# Mutating an antibody Fv against MK0273

The target is UPF0235 protein MK0273 from *Methanopyrus kandleri*.

Target sequence: MESPVKEHREGTLIRVRVNPDADTTDLKGVDEWRGVLEVDVAAPPVKGKANRELLEFLGRKLNTTCELVSGEKSREKLVLARDVSVDEVKERLGLR

Starting Fv, numbered sequentially along each chain: VH: QVQLVQSGAEVKKPGASVKVSCKASGYTFTSSNMHWVRQAPGQGLEWMGYIEPDDGDTNYHQNFKDRVTMTRDTSISTAYMELSRLRSDDTAVYYCARSELGIKVPSGFDPWGQGTTVTVSS VL: DIVMSQSPSSLSASVGDRVTITCKSSQSLLNEEFKINVLAWYQQKPGKSPKLLIYWASRRLSGVPDRFSGSGSGTDFTLTISSLQPEDFATYYCQQEYDLTTFGQGTKLEIK

Modelled complex:
Amino acid sequence: MESPVKEHREGTLIRVRVNPDADTTDLKGVDEWRGVLEVDVAAPPVKGKANRELLEFLGRKLNTTCELVSGEKSREKLVLARDVSVDEVKERLGLR
Amino acid sequence: QVQLVQSGAEVKKPGASVKVSCKASGYTFTSSNMHWVRQAPGQGLEWMGYIEPDDGDTNYHQNFKDRVTMTRDTSISTAYMELSRLRSDDTAVYYCARSELGIKVPSGFDPWGQGTTVTVSS
Amino acid sequence: DIVMSQSPSSLSASVGDRVTITCKSSQSLLNEEFKINVLAWYQQKPGKSPKLLIYWASRRLSGVPDRFSGSGSGTDFTLTISSLQPEDFATYYCQQEYDLTTFGQGTKLEIK
């Protein structure tokens, strides 16, 4: 089982699998086999709309700036949550 | 304010050894790898190796493998690089630099120490 | 060792110019698990330690001016300074950390 969150000098890295065109933007849980956080995004996967919605959603949840590190055109993404610890991310996202 | 502070300049004769220290502060010392890089006058950056401060494991560049020893003292958050059998072309500035320990995707060296000038002359 | 080749070796440019420095690796630097190119760019001024500018090919370190940008993937990478400032006089190095680490030979940027 692998954690979707890892420590980084500028914050916490989060592995995310995005399901675009969902009815609501919502955290669905953790895929422990893949070590990814599953997120529904209420935005189409065009012109960066799904990416912006994801980053804004996580930014609100974590009370910080979230940035896309990789996976711009992929459902599997790596996100940097700036200036928050792994423990803070786990707490704010309700992860064990 | 992660900081790496190195020991002072050294003047050595050929055949001697030098041991440079690098004291870390502002982060958990055992959570990141410590690299050593040197730069001869007017030359580029030459990677020498790293130490994993948690267990003391090392990885040395082939060019230094038989002359370099990297160690650490976790109780004082300090890394050391010792280069033996010095020769005049070992004259250089020696830097320590932090890389993250345990991340599969390294994200560069930050910070670097201020550098330690080692002059080898007869 | 993965060989890192920079070009040009030196260049002169004027304040306000757009400057491009390239770096080519002897093999791909793409980490397939995370889809990250394990390449960094450094600035070094005479008598000073190198300073990290860009990591993972394109991510600017916090505090680095936004006129610095990195791009590229696989084996070909570029550092761009969009509007050259007097304080950008320096030598620039690329670095791979895909397999241990190797630096490019450096690019000396002189301001006219």
């Amino acid at each position: 089982m692998e954690s979707p969150v890892k420590e980084h000098r500028e914050g916490t890295l989060i592995r995310v699998r995005v399901n675009p065109d969902a009815d609501t933007t919502d955290l669905k849980g953790v895929d422990e086999w893949r070590g990814v956080l599953e997120v529904d995004v209420a935005a189409p996967p065009v012109k960066g709309k799904a990416n912006r919605e994801l980053l804004e959603f996580l930014g609100r949840k974590l009370n910080t700036t979230c940035e896309l590190v990789s996976g711009e055109k992929s459902r599997e993404k790596l996100v940097l949550a700036r200036d928050v610890s792994v423990d803070e991310v786990k707490e704010r996202l309700g992860l064990r | 304010q992660v900081q790496l502070v190195q020991s002072g300049a050294e003047v050595k004769k050929p055949g001697a050894s030098v041991k440079v220290s690098c004291k870390a502060s502002g982060y958990t010392f055992t959570s990141s790898n410590m690299h050593w890089v040197r730069q001869a006058p007017g030359q580029g950056l030459e990677w020498m190796g790293y130490i994993e401060p948690d267990d003391g494991d090392t990885n040395y560049h082939q060019n230094f493998k038989d002359r370099v020893t990297m160690t650490r003292d976790t109780s004082i958050s300090t890394a050391y690089m010792e280069l033996s059998r010095l020769r005049s072309d070992d004259t250089a500035v020696y830097y320590c630099a932090r890389s993250e320990l345990g991340i599969k995707v390294p994200s560069g060296f930050d910070p670097w120490g201020q550098g330690t000038t080692v002059t080898v002359s007869s | 060792d993965i060989v890192m080749s920079q070009s040009p070796s030196s260049l002169s440019a004027s304040v306000g110019d757009r400057v491009t420095i390239t770096c080519k690796s002897s093999q791909s630097l793409l980490n397939e698990e995370f889809k990250i190119n394990v390449l960094a760019w450094y600035q070094q001024k005479p008598g000073k330690s190198p300073k990290l500018l860009i990591y993972w090919a394109s991510r600017r370190l916090s505090g680095v001016p936004d006129r610095f940008s990195g791009s590229g993937s696989g084996t070909d990478f570029t550092l761009t300074i969009s509007s050259l400032q007097p304080e950008d006089f320096a030598t620039y190095y690329c670095q791979q950390e895909y397999d241990l680490t190797t630096f490019g030979q450096g690019t000396k940027l002189e301001i006219k």

All structures and binding effects described here are computed predictions, not measurements.

## Heavy G102P

Heavy G102, in CDR-H3, has no consistent contact with the target. Mutating it to proline is predicted to be harmless but brings no gain, so the starting design remains the running best. Proline rests against target H8 and L13, while light W56 loses L13 and light E33 loses its salt bridge to target R15. Gains and losses may cancel.

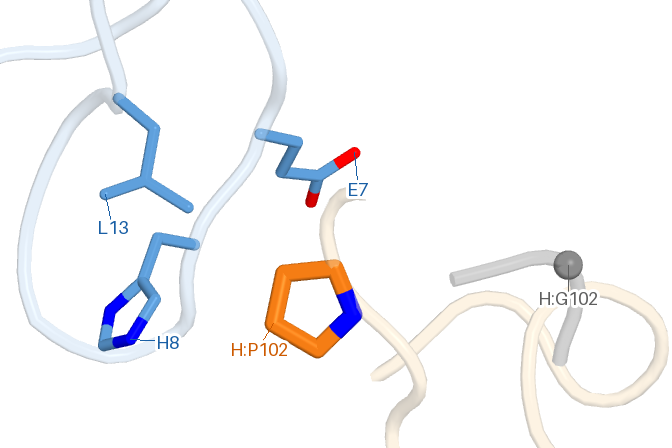
Heavy G102P near target E7, H8 and L13, with the old binder overlaid on the new pose, the old side chain gray, the new one orange and target residues blue. In every panel, a dashed line is a polar contact in that particular model; the text follows the consensus of the predictions, so the two can differ.

## Light L61Y

Light L61, in CDR-L2, only grazes the target loop residues R9 and E10. Tyrosine is predicted to be slightly helpful, and this variant becomes the running best. The larger side chain lies against both residues, which may offset a lost hydrogen bond between heavy E100 and the target R9 backbone.

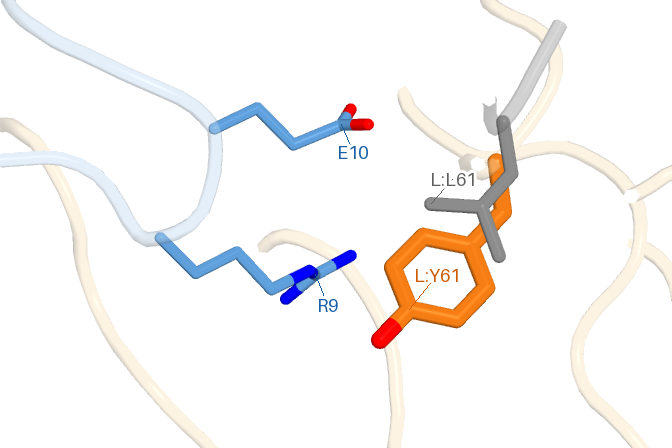
Light L61Y beside target R9 and E10.

## Light F34E

In CDR-L1, light F34 leans on target R15 and makes a backbone hydrogen bond to target S70. Glutamate is predicted to be very harmful and is discarded. No reliable pose emerges, so contacts cannot explain the result. Although glutamate could in principle pair with arginine, another negative charge directly after light E32 and E33 may be unfavorable.

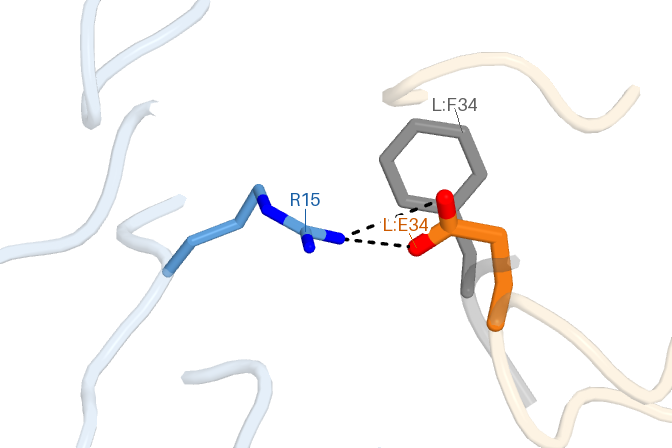
Light F34E with target R15.

## Light I36Y and Y55N

Light I36, in CDR-L1, touches target V69 and L78, while the framework residue light Y55 contacts target H8 and hydrogen-bonds to target E10. Together, the mutations are predicted to be very harmful, and neither is kept. The complex cannot be modelled with confidence. Tyrosine might crowd the nonpolar strand surface, or asparagine might fall short of the loop, but their effects cannot be separated.

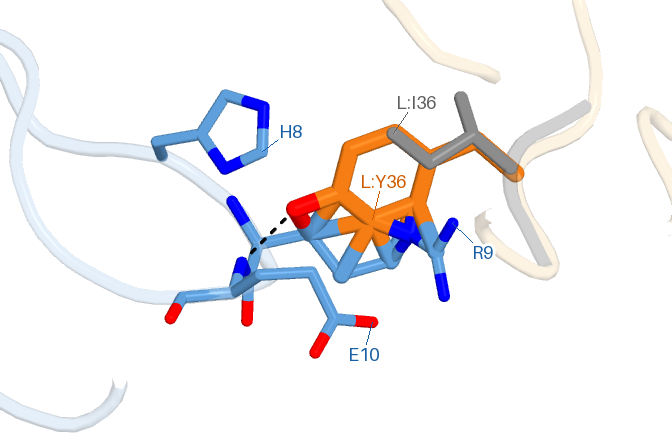
Light I36Y, with the old binder overlaid on the new pose and target H8, R9 and E10 drawn.

## Light R59I

Light R59, in CDR-L2, forms a salt bridge with target E67, hydrogen-bonds to the target L68 backbone and touches target V69. It also lies near the like charge of target R82. Isoleucine is predicted to be helpful and joins the running best.

Of those contacts only V69 remains, but light R60 gains a backbone hydrogen bond to target R82, and light Y55 and S62 gain bonds to target H8 and E10, respectively. Light E33 and F34 lose target R15. Relieving repulsion while still covering the valine plausibly outweighs the lost salt bridges.

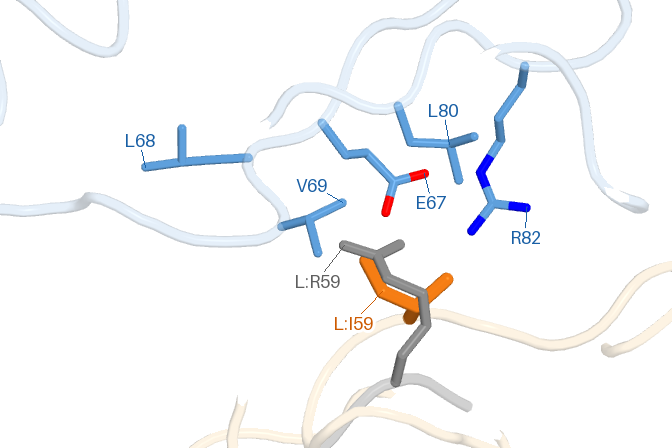
Light R59I among target E67, L68, V69, L80 and R82.

## Heavy I103F

Heavy I103, in CDR-H3, sits against target K6 and L13. Phenylalanine is predicted to be harmful, so isoleucine stays. The ring keeps both contacts and reaches target R15 and L78, but light S62 loses a hydrogen bond to target E10. The extra bulk may shift the fit elsewhere.

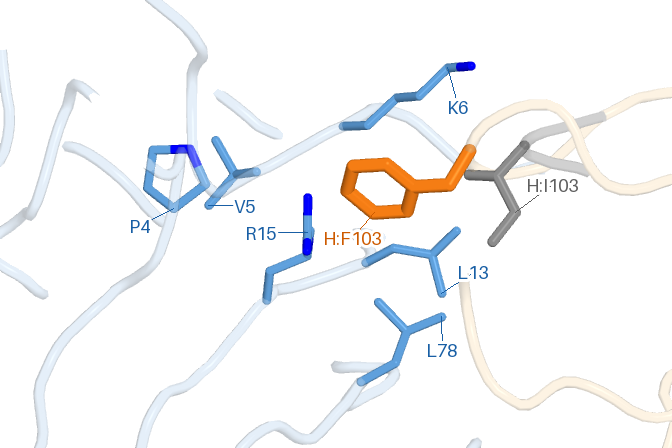
Heavy I103F near target K6, L13, R15 and L78.

## Heavy I103Y

The same heavy I103, touching target K6 and L13, now becomes tyrosine. This mutation is also predicted to be harmful and is dropped. Tyrosine trades target K6 for L78, and the bond from light S62 to target E10 again disappears. Both results suggest that a compact aliphatic side chain fits better than a ring.

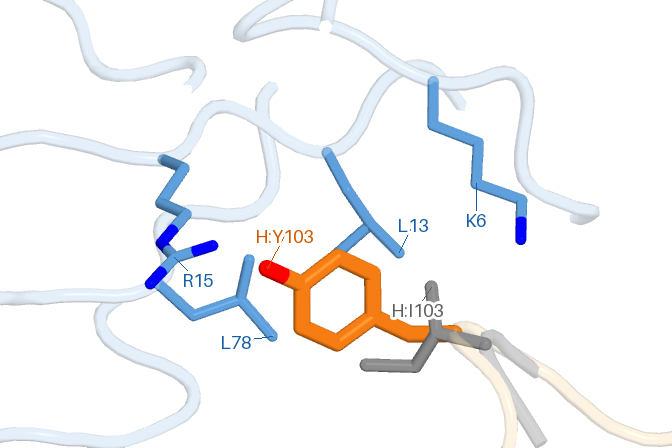
Heavy I103Y near target K6, L13, R15 and L78.

## Light W56F

Light W56, in CDR-L2, spans target H8, L13 and V69. Phenylalanine is predicted to be harmless, though no improvement, and the running best retains tryptophan. The smaller ring reaches only V69. New heavy-chain contacts may compensate: heavy I103 meets target L78, while heavy S107 and G108 hydrogen-bond to target H8 and R9, respectively.

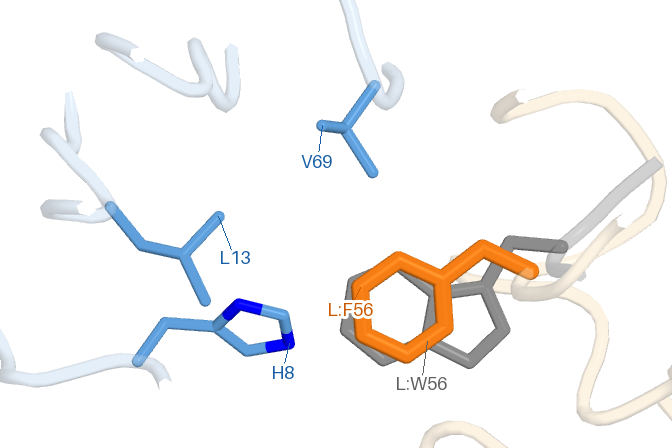
Light W56F with target H8, L13 and V69.

## Light F34Q

In the running best, light F34 offers only its backbone hydrogen bond to target S70. Glutamine is predicted to be helpful and is carried forward. It preserves that bond and adds one to target R15. A neutral amide probably suits this position because it can accept a bond from arginine without adding charge to an acidic loop, as glutamate does.

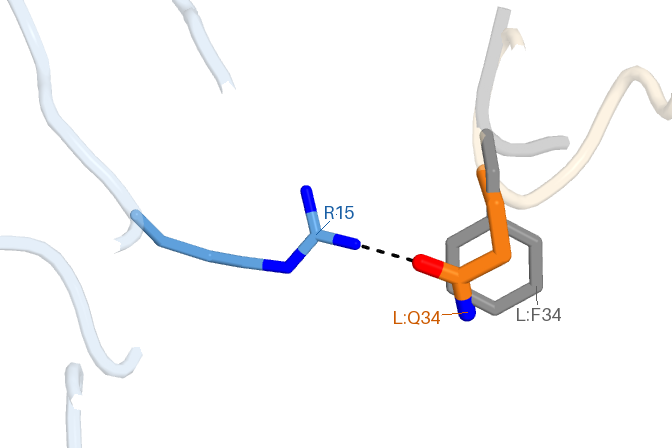
Light F34Q with target R15.

## Light I59T

Light I59 rests on target V69. Threonine is predicted to be harmful here and is not adopted. It merely brushes target V69, L80 and R82, while light I36 loses V69 and light Q34 loses its bond to target S70. Removing arginine's charge is apparently only part of the benefit at this position, which also seems to need nonpolar bulk.

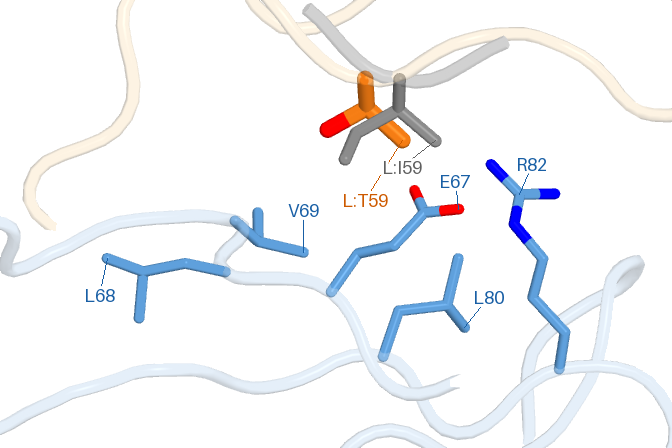
Light I59T near target V69, L80 and R82.

## Heavy S107E

Heavy S107, in CDR-H3, makes a backbone hydrogen bond to target R9. The glutamate mutation is predicted to be harmful, and serine remains. Glutamate adds a salt bridge to R9 and a hydrogen bond to target H8, yet light Y55 and S62 lose bonds to target H8 and E10, and heavy R98 ends up near the positive R9. The new interactions seem to cost more than they return.

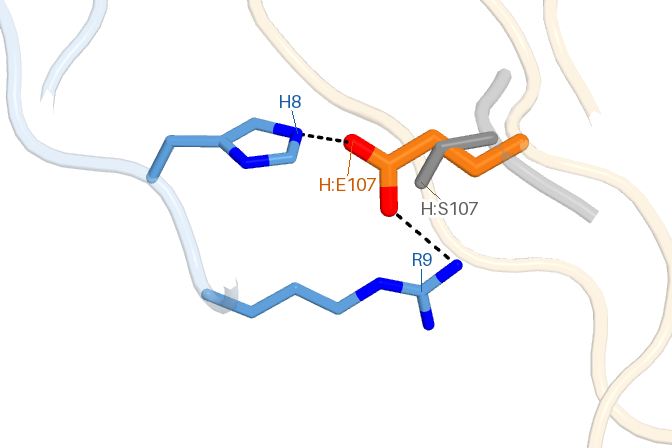
Heavy S107E beside target H8 and R9.

## Heavy G102N

Heavy G102 now has a glancing contact with target H8. Asparagine is predicted to be harmless, with no clear benefit, leaving the running best unchanged. It touches H8 and hydrogen-bonds to the target E7 backbone, while the bond to target S70 passes from light Q34 to light K35. The cost of stripping water from the amide may absorb any gain.

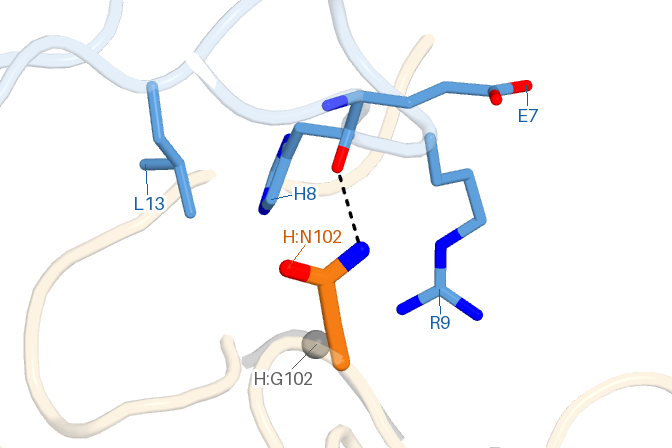
Heavy G102N near target E7, H8, R9 and L13.

## Heavy E100D and G102P

In CDR-H3, heavy E100 forms a salt bridge with target R9, and heavy G102 skims target H8. The paired mutations are predicted to be helpful, and both enter the running best. The shorter aspartate scarcely reaches R9, and proline settles against H8. Heavy S107 gains a hydrogen bond to R9, and light Y61 gains contact with target E10.

The loop may be better seated overall. Proline alone makes little difference in the starting design and aspartate is never tested alone, so neither can take sole credit.

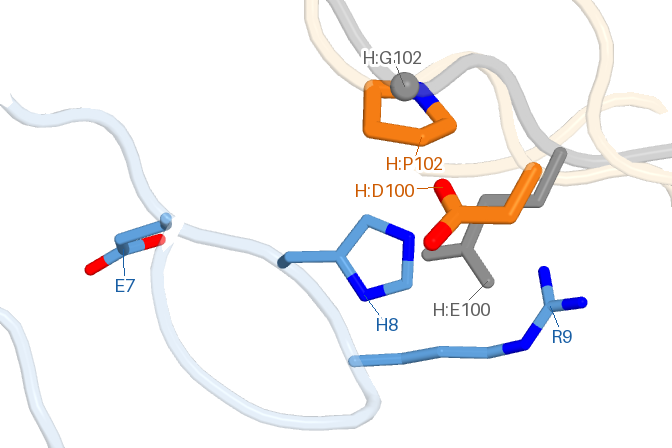
Heavy E100D and G102P with target E7, H8 and R9.

## Heavy P102S

Heavy P102 lies against target H8. Serine is predicted to be slightly helpful and replaces it in the running best. A hydrogen bond to H8 takes the place of packing, although heavy S107 and light S62 lose bonds to target R9 and E10, respectively. A small hydroxyl may suit the histidine just enough to outweigh those losses.

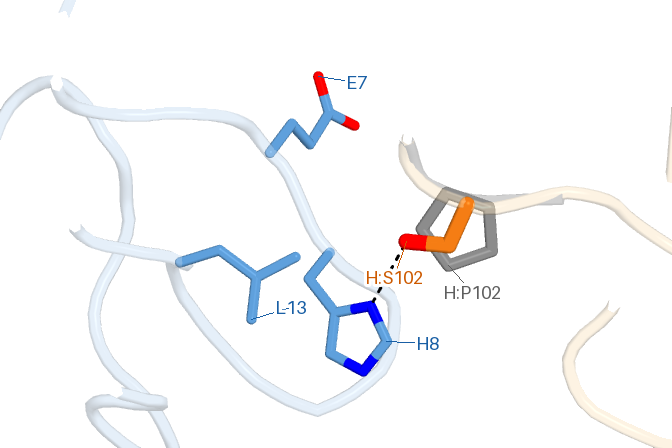
Heavy P102S near target E7, H8 and L13.

## Light S62N

Light S62, in CDR-L2, touches and hydrogen-bonds to target E10. Asparagine is predicted to be harmless but no better, so serine is retained. The new residue still contacts E10, now with a backbone hydrogen bond, while heavy I103 loses target K6. Either small polar residue appears adequate.

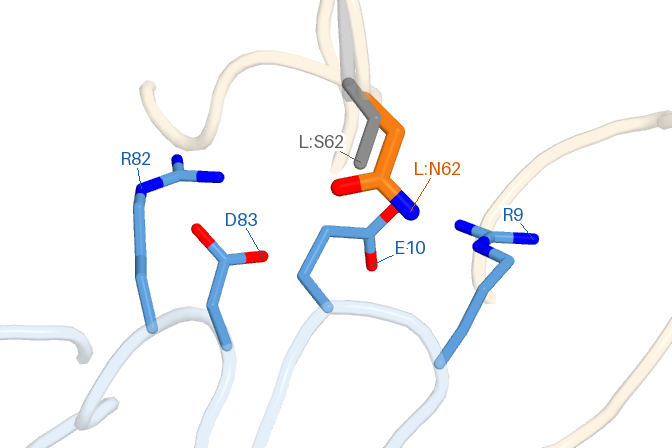
Light S62N with target R9, E10, R82 and D83.

## Light Q34F

Light Q34 hydrogen-bonds to target R15 and has a backbone bond to target S70. Restoring phenylalanine is predicted to be harmful, and glutamine stays. The S70 bond survives but the R15 bond is lost. Contacts gained along the target's H8–E10 loop do not make up the difference, supporting the inference that the amide matters.

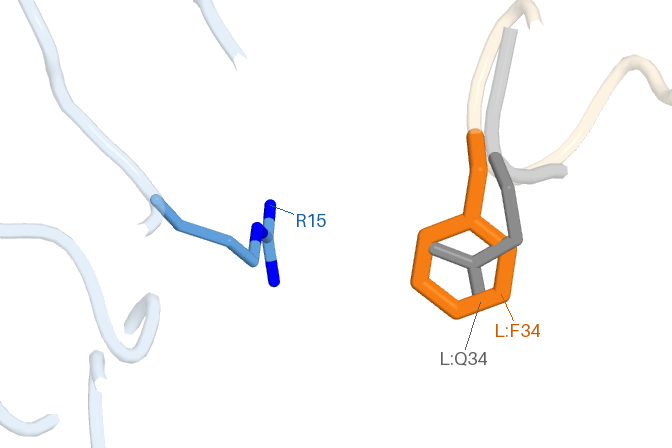
Light Q34F with target R15.

## Light Y61I

Light Y61 lies against target R9. Isoleucine is predicted to be slightly helpful and is kept. It makes only faint contact with target R9 and E10, and light S62 loses its hydrogen bond to E10. The contacts do not explain this gain, and they caution against attributing tyrosine's earlier benefit to packing alone.

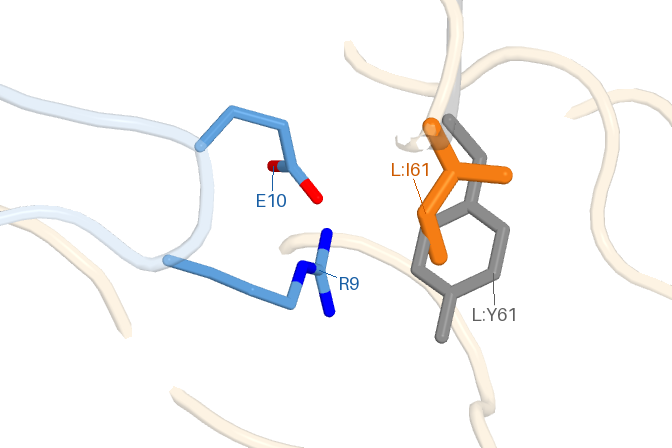
Light Y61I beside target R9 and E10.

## The final design

The overall best design is: VH: QVQLVQSGAEVKKPGASVKVSCKASGYTFTSSNMHWVRQAPGQGLEWMGYIEPDDGDTNYHQNFKDRVTMTRDTSISTAYMELSRLRSDDTAVYYCARSDLSIKVPSGFDPWGQGTTVTVSS VL: DIVMSQSPSSLSASVGDRVTITCKSSQSLLNEEQKINVLAWYQQKPGKSPKLLIYWASIRISGVPDRFSGSGSGTDFTLTISSLQPEDFATYYCQQEYDLTTFGQGTKLEIK

It carries heavy E100D and G102S with light F34Q, R59I and L61I. It is predicted to be a large improvement on the start, and its interface is modelled with confidence.

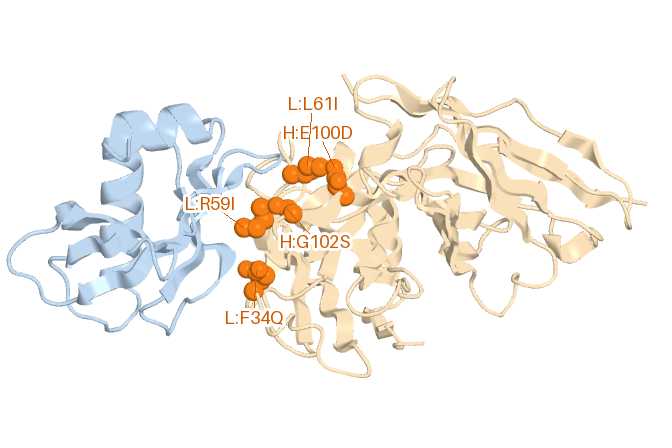
The final complex, with the target pale blue, the binder pale orange and side chains that differ from the start as orange spheres.

## What this target wants from a binder

The predictions favor nonpolar cover for the target's strands. Light I36, W56 and I59 gather around target V69, while heavy I103 lies against target K6 and L13. Isoleucine is the best residue tried at light 59 and heavy 103, and light 56 accepts either tryptophan or phenylalanine.

Around this patch, they favor neutral hydrogen-bonding partners: light Y55 for target H8 and E10, heavy S102 for target H8, and light Q34 for target R15. Heavy S107 and light R60 add backbone bonds to target R9 and R82, respectively. The mutations tried at light 61 and 62 matter little.

The predictions argue against glutamate at light 34 or heavy 107, aromatic rings at heavy 103 or light 34, arginine or threonine at light 59, and light I36Y combined with Y55N. An added contact or salt bridge is best judged together with whatever it displaces.